Side-chain substitutions in a nanobody against a putative phage metallopeptidase

The site on this target, a putative phage metallopeptidase domain-containing protein, poses a problem of mixed chemistry. Its largely helical surface sets hydrophobic side chains among acids, lysines and glutamines, so a binder must cover the nonpolar patches without stranding polar groups that would otherwise bond to water. All structures and binding effects described here are computed predictions, not measurements.

Target sequence, possibly one domain of the protein: MSIINKMRYEFAPDLQSIMEDVSKAIFPKVRIDRVRCFRSYGSSSKMTIARCHTIGKLIQKAMNVPPFYALEFISERFDKLDKEEQLKIIIHEIMHIPMSFGGGFRHHDHVCERNIQQKYRLYKKHQLHQLNNFEENLQAGQNERKEKENFFRF

Starting nanobody: QVQLQESGGGLVQAGGSLRLSCAASERDALRLIFGWFRQGPGKEREFAAAIGPFGFIEYYADSVKGRFTISRDNDKNTVYLQMNSLKPDDTAVYYCAARPPSRRQRRTDPSGYDYWGQGTQVTVSS

Residues are numbered sequentially along each chain, not by an antibody scheme. Each step makes a substitution in the current lead, initially the starting nanobody, and is judged against that lead.

Step 1. Taken alone, the Phe56Ala variant is predicted to bind less tightly than the current lead. In the binder's CDR2 loop, Phe56 rests against target Ile18, Lys83, Leu87, Tyr123 and Gln127. Alanine leaves only a methyl group to cover this largely nonpolar patch, which probably explains why the variant has no reliable placement on the target. Phe56 stays.

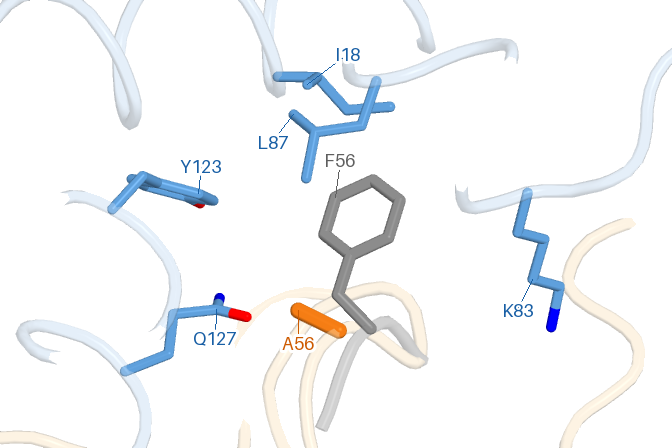
Phe56Ala laid onto the earlier design's pose, with the old side chain gray, the new one orange, and target Ile18, Lys83, Leu87, Tyr123 and Gln127 blue. Throughout, dashed lines are the polar contacts of just the one model drawn; only those that persist from model to model count as bonds in the text.

Step 2. For Phe56Ile, the prediction is looser binding. Isoleucine is hydrophobic, but it is shorter than phenylalanine and branches near the backbone, so it may fail to span the patch between target Ile18, Leu87 and Tyr123. Its binding geometry is uncertain, and the substitution is dropped.

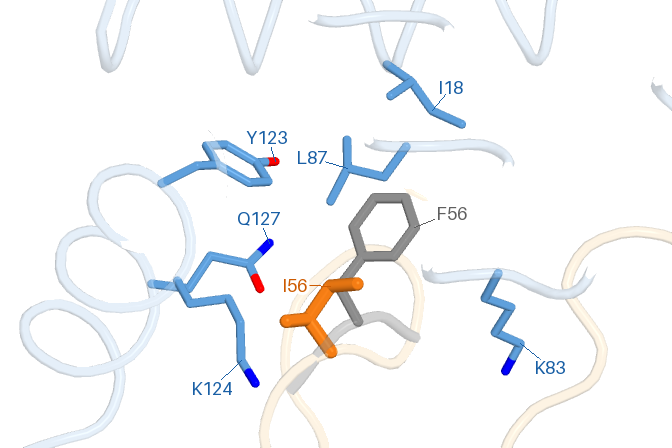
Phe56Ile with target Ile18, Lys83, Leu87, Tyr123, Lys124 and Gln127.

Step 3. The main finding for Phe54Trp is a weaker predicted interaction. Phe54, also in CDR2, lies along target Ser17, Ile18 and Asp21. The larger indole may fit poorly against this stretch of helix, although no dependable model of the complex is available to confirm it. The lead is unchanged.

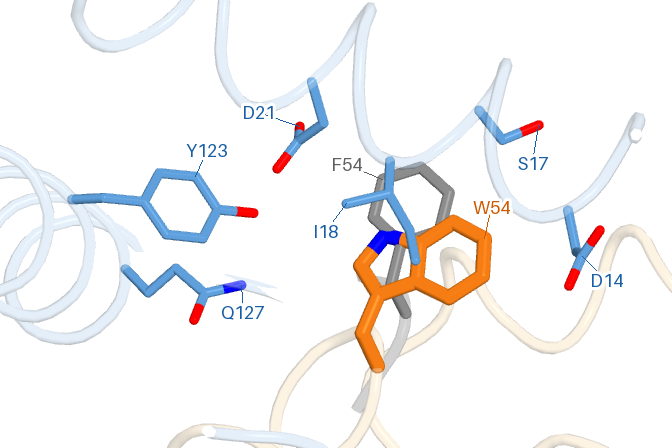
Phe54Trp with target Asp14, Ser17, Ile18, Asp21, Tyr123 and Gln127.

Step 4. The Gly55Lys variant is predicted to bind worse. Gly55 sits between the two CDR2 phenylalanines and only grazes target Lys83. A lysine here could bring positive charges together, and it may also disfavor a loop conformation that glycine adopts easily. The variant's position on the target is unresolved, so these causes cannot be separated. Gly55 is retained.

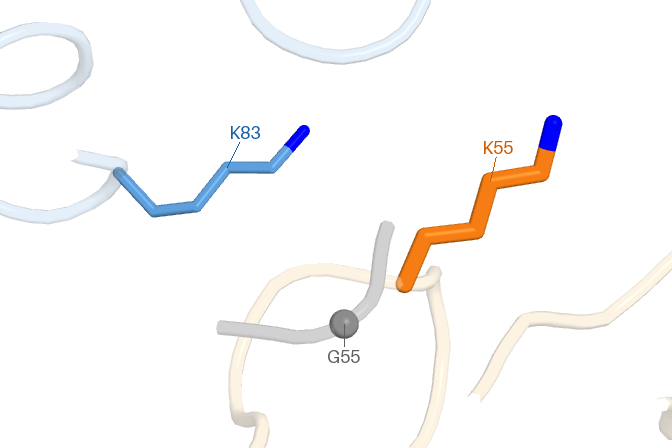
Gly55Lys with target Lys83.

Step 5. On its own, Gly52Ile is expected to bind less tightly than the current lead. This CDR2 glycine makes marginal contact with target Leu131. A hydrophobic neighbor might suit a leucine, but the variant yields no trustworthy complex, suggesting that isoleucine is too bulky for the space. It is not carried forward.

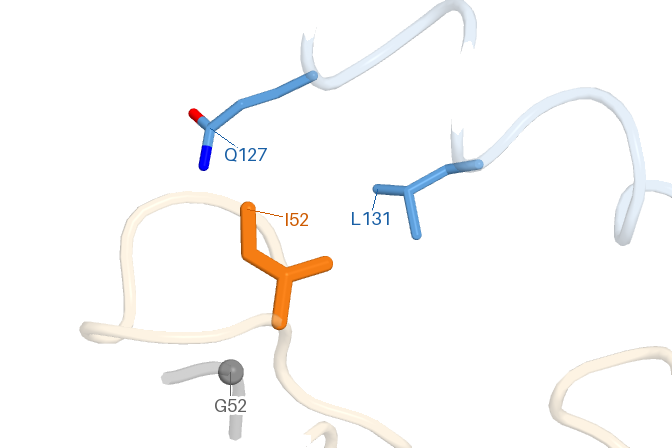
Gly52Ile with target Gln127 and Leu131.

Step 6. With Phe56Trp, the nanobody is modelled as binding more loosely. Tryptophan preserves the aromatic character that binder Phe56 presents to target Leu87 and Tyr123, yet it cannot be placed with confidence. Aromaticity alone appears insufficient, perhaps because the fused rings exceed the available room. The lead keeps phenylalanine.

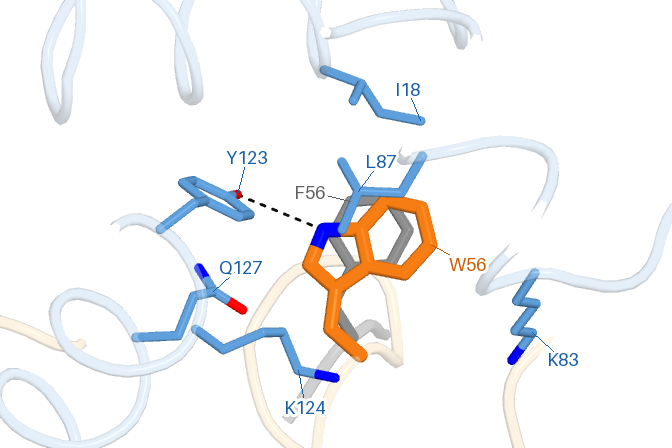
Phe56Trp with target Ile18, Lys83, Leu87, Tyr123, Lys124 and Gln127.

Step 7. The central result for Phe54Tyr is that it leaves the predicted interaction about the same. Tyrosine keeps the ring contacts with target Ser17, Ile18 and Asp21 and adds a hydrogen bond to the Ser17 backbone. The pose shifts, bringing binder Leu30 against target Asp14. These additions give no clear advantage, possibly because the hydroxyl trades bonds with water for its bond to the target. Phe54 remains in the lead.

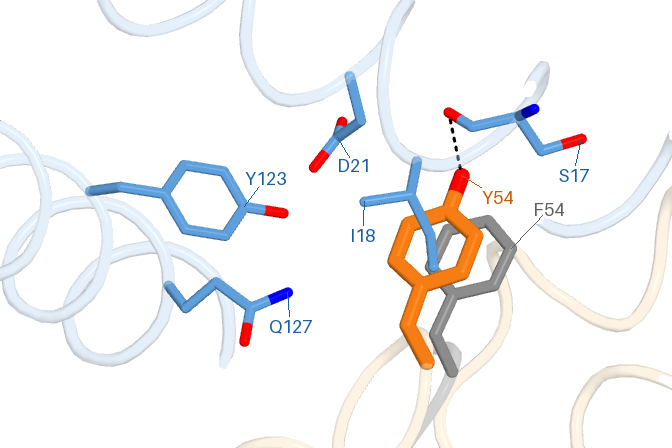
Phe54Tyr with target Ser17, Ile18, Asp21, Tyr123 and Gln127.

Step 8. The Phe56Met variant is computed to bind worse, and its orientation on the target is uncertain. Methionine is long and nonpolar, but it offers no rigid, flat face to the patch around target Ile18, Leu87 and Tyr123. Together with the alanine, isoleucine and tryptophan results, this suggests that both the size and the shape of the phenyl ring matter. Phe56 is kept.

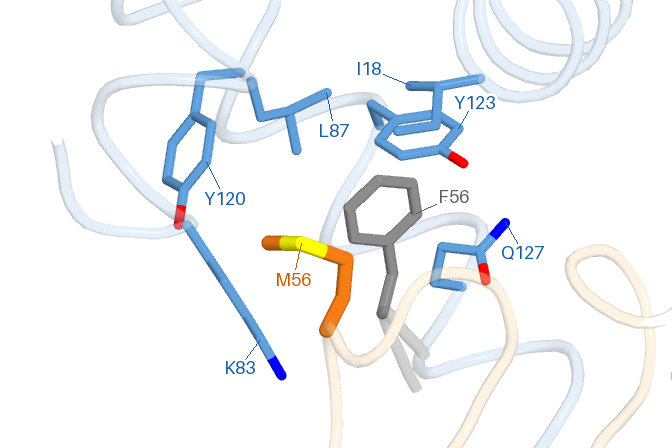
Phe56Met with target Ile18, Lys83, Leu87, Tyr120, Tyr123 and Gln127.

Step 9. By itself, Arg31Gly is predicted to bind less tightly than the current lead. Arg31, in CDR1, forms a salt bridge with target Glu20 while lying near the like charge of target Lys24. Glycine removes both interactions and gives no well-defined complex. The salt bridge may be worth more than the repulsion costs, though added loop flexibility could also contribute. Arg31 stays.

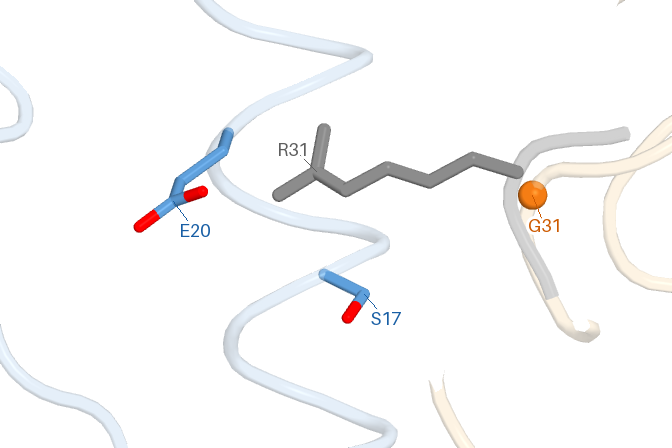
Arg31Gly with target Ser17 and Glu20.

Step 10. In the case of Ile51Tyr, predicted binding is looser. Binder Ile51, at the start of CDR2, barely reaches target Leu131, and the variant settles into no convincing arrangement. So slight a contact does not explain the loss. This position commonly faces the nanobody core, where a tyrosine could disturb the loop's support. The substitution is discarded.

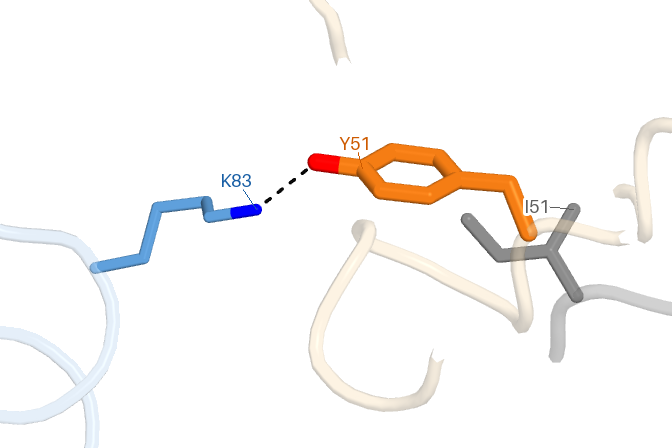
Ile51Tyr with target Lys83.

Step 11. The key point about Ile57Ser is that it weakens the modelled interaction. Ile57, in CDR2, sits against target Lys124, Gln127, Leu128 and Leu131, along one face of a helix. Small, polar serine probably covers the leucines poorly, and no reliable binding mode emerges. The lead is unchanged.

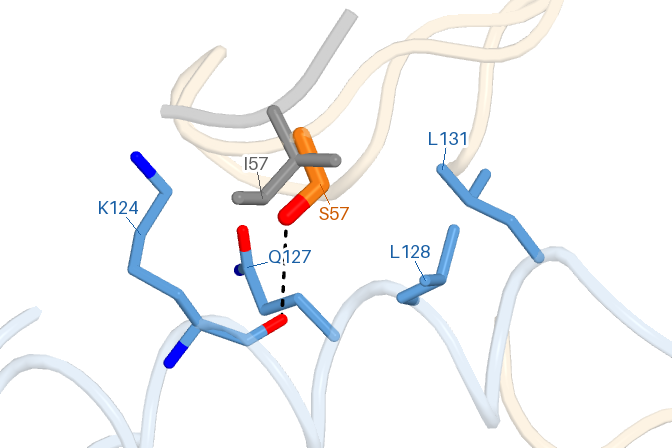
Ile57Ser with target Lys124, Gln127, Leu128 and Leu131.

Step 12. The Gly52Arg variant is expected to bind worse. Where binder Gly52 only brushes target Leu131, arginine introduces a long, charged side chain, and the resulting complex is poorly determined. As with isoleucine, crowding is a plausible cause, here perhaps compounded by the cost of burying a charge. Arginine is not adopted.

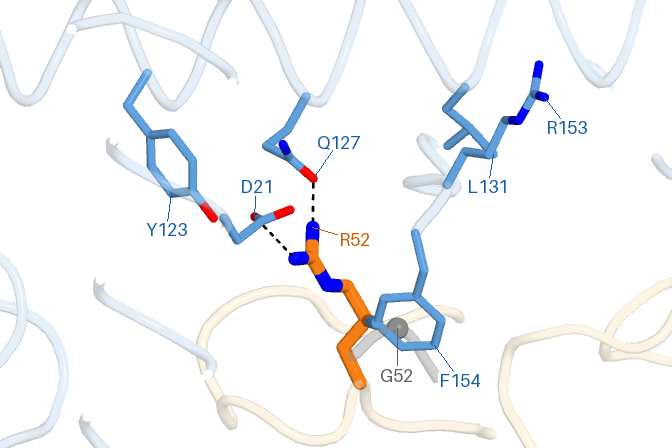
Gly52Arg with target Asp21, Tyr123, Gln127, Leu131, Arg153 and Phe154.

Step 13. Taken alone, Gly52Ser is predicted to bind more tightly than the current lead. Serine turns the glancing contact with target Leu131 into packing and forms a hydrogen bond with target Gln127. It appears small enough for a space that excludes isoleucine and arginine, while supplying a partner for the glutamine amide. The gain comes despite a shift in pose that breaks the hydrogen bond from binder Arg99 to the target Gln130 backbone and brings binder Asp75 near the like-charged target Asp14. This variant becomes the current lead.

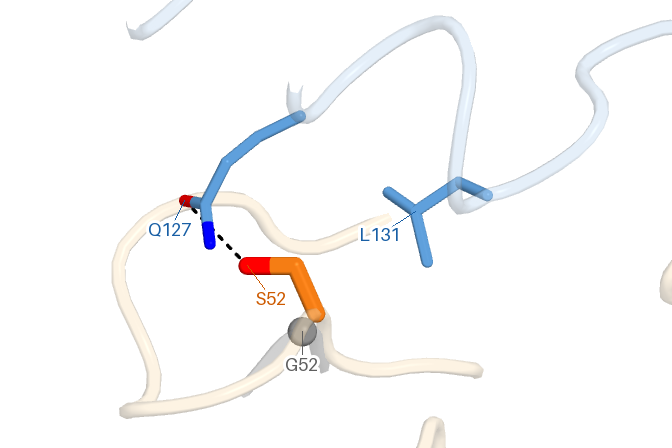
Gly52Ser with target Gln127 and Leu131.

Step 14. For Phe54Leu, made in the Ser52 lead, predicted binding is far looser, and no credible complex is obtained. Leucine remains hydrophobic but lacks the flat ring that binder Phe54 lays along target Ser17, Ile18 and Asp21. Since tyrosine is tolerated and tryptophan is not, the position seems to need a single six-membered aromatic ring. Phe54 is retained.

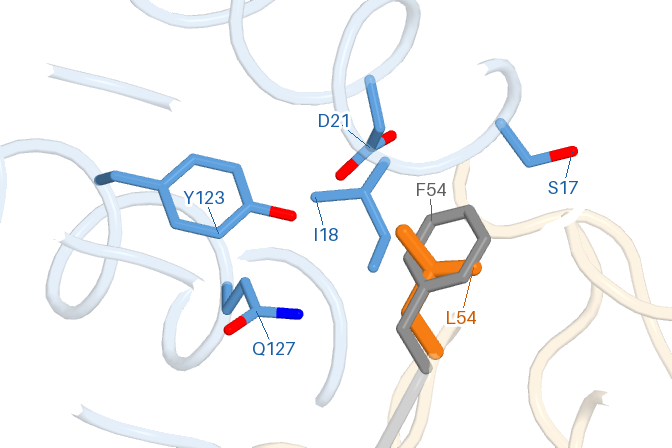
Phe54Leu with target Ser17, Ile18, Asp21, Tyr123 and Gln127.

Step 15. The main finding for Ile57Val is a stronger predicted interaction. Valine is one carbon smaller yet keeps the contacts with target Lys124, Gln127, Leu128 and Leu131. As the pose adjusts, binder Ser52 comes to rest against target Gln127, and target Lys83 gains a hydrogen bond with the binder backbone at Gly55 while losing one at Arg72. Valine may let the loop seat better while preserving the nonpolar cover that serine at position 57 lacks. The current lead now carries Ser52 and Val57.

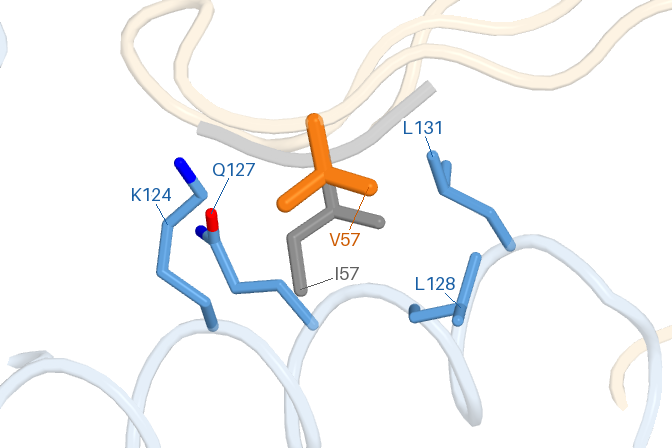
Ile57Val with target Lys124, Gln127, Leu128 and Leu131.

Step 16. The Pro53Asn variant is predicted to bind better. Pro53, in CDR2, hydrogen-bonds to target Gln127 through its backbone. Asparagine keeps that bond and adds side-chain hydrogen bonds to target Asp21 and Gln127, linking two helical segments with an amide that can both donate and accept. The pose moves again: binder Ala50 meets target Leu131, binder Tyr59 meets target Leu128, and the binder Ser102 backbone bonds to target Gln130. Binder Arg31 is also no longer close to target Lys24. The new polar bonds and the repositioning may both contribute, and the substitution is kept.

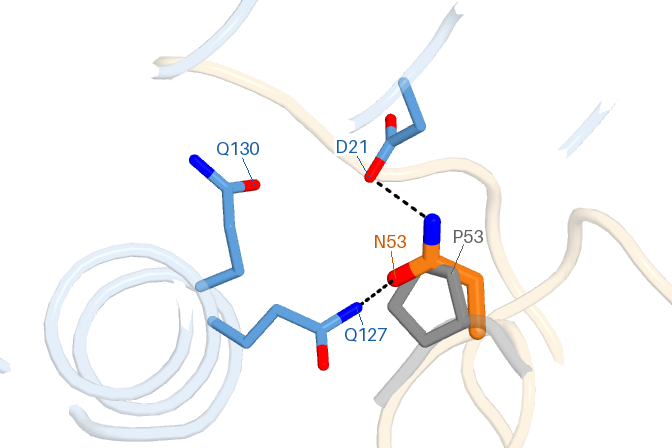
Pro53Asn with target Asp21, Gln127 and Gln130.

The best design overall combines Gly52Ser, Pro53Asn and Ile57Val, all in CDR2. It is predicted to bind far better than the starting nanobody, and its interface is modelled with confidence.

Final sequence: QVQLQESGGGLVQAGGSLRLSCAASERDALRLIFGWFRQGPGKEREFAAAISNFGFVEYYADSVKGRFTISRDNDKNTVYLQMNSLKPDDTAVYYCAARPPSRRQRRTDPSGYDYWGQGTQVTVSS

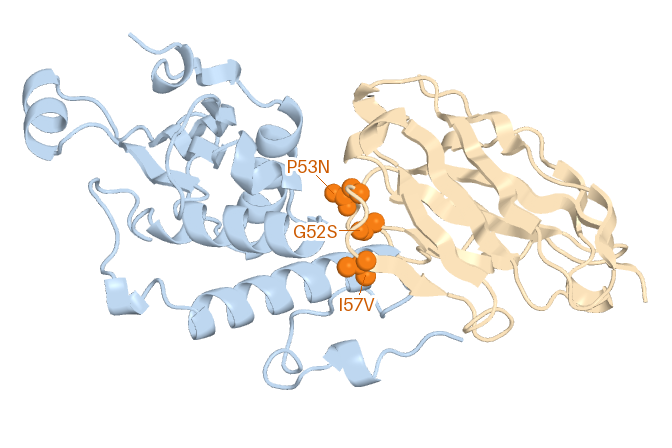
The whole final complex, with the target pale blue, the binder pale orange and the side chains that differ from the start as orange spheres.

For this target, the predictions favor a closely fitted CDR2 that combines nonpolar cover with small hydrogen-bonding groups. Binder position 56 prefers phenylalanine against target Ile18, Leu87 and Tyr123. Position 54 prefers phenylalanine, or about equally tyrosine, along target Ser17, Ile18 and Asp21. Position 57 does best with compact, hydrophobic valine beside target Leu128 and Leu131. Serine at 52 and asparagine at 53 provide partners for target Gln127, with the asparagine also reaching target Asp21.

Around this core, the models support keeping binder Ile51, Gly55 and the Arg31 salt bridge to target Glu20. CDR3 adds contacts from target His129 to Glu136, but no substitution tests their importance. The predictions disfavor bulky side chains at binder positions 52 and 55, tyrosine at 51, glycine at 31, serine at 57, and either tryptophan or the aliphatic replacements tried at 54 and 56.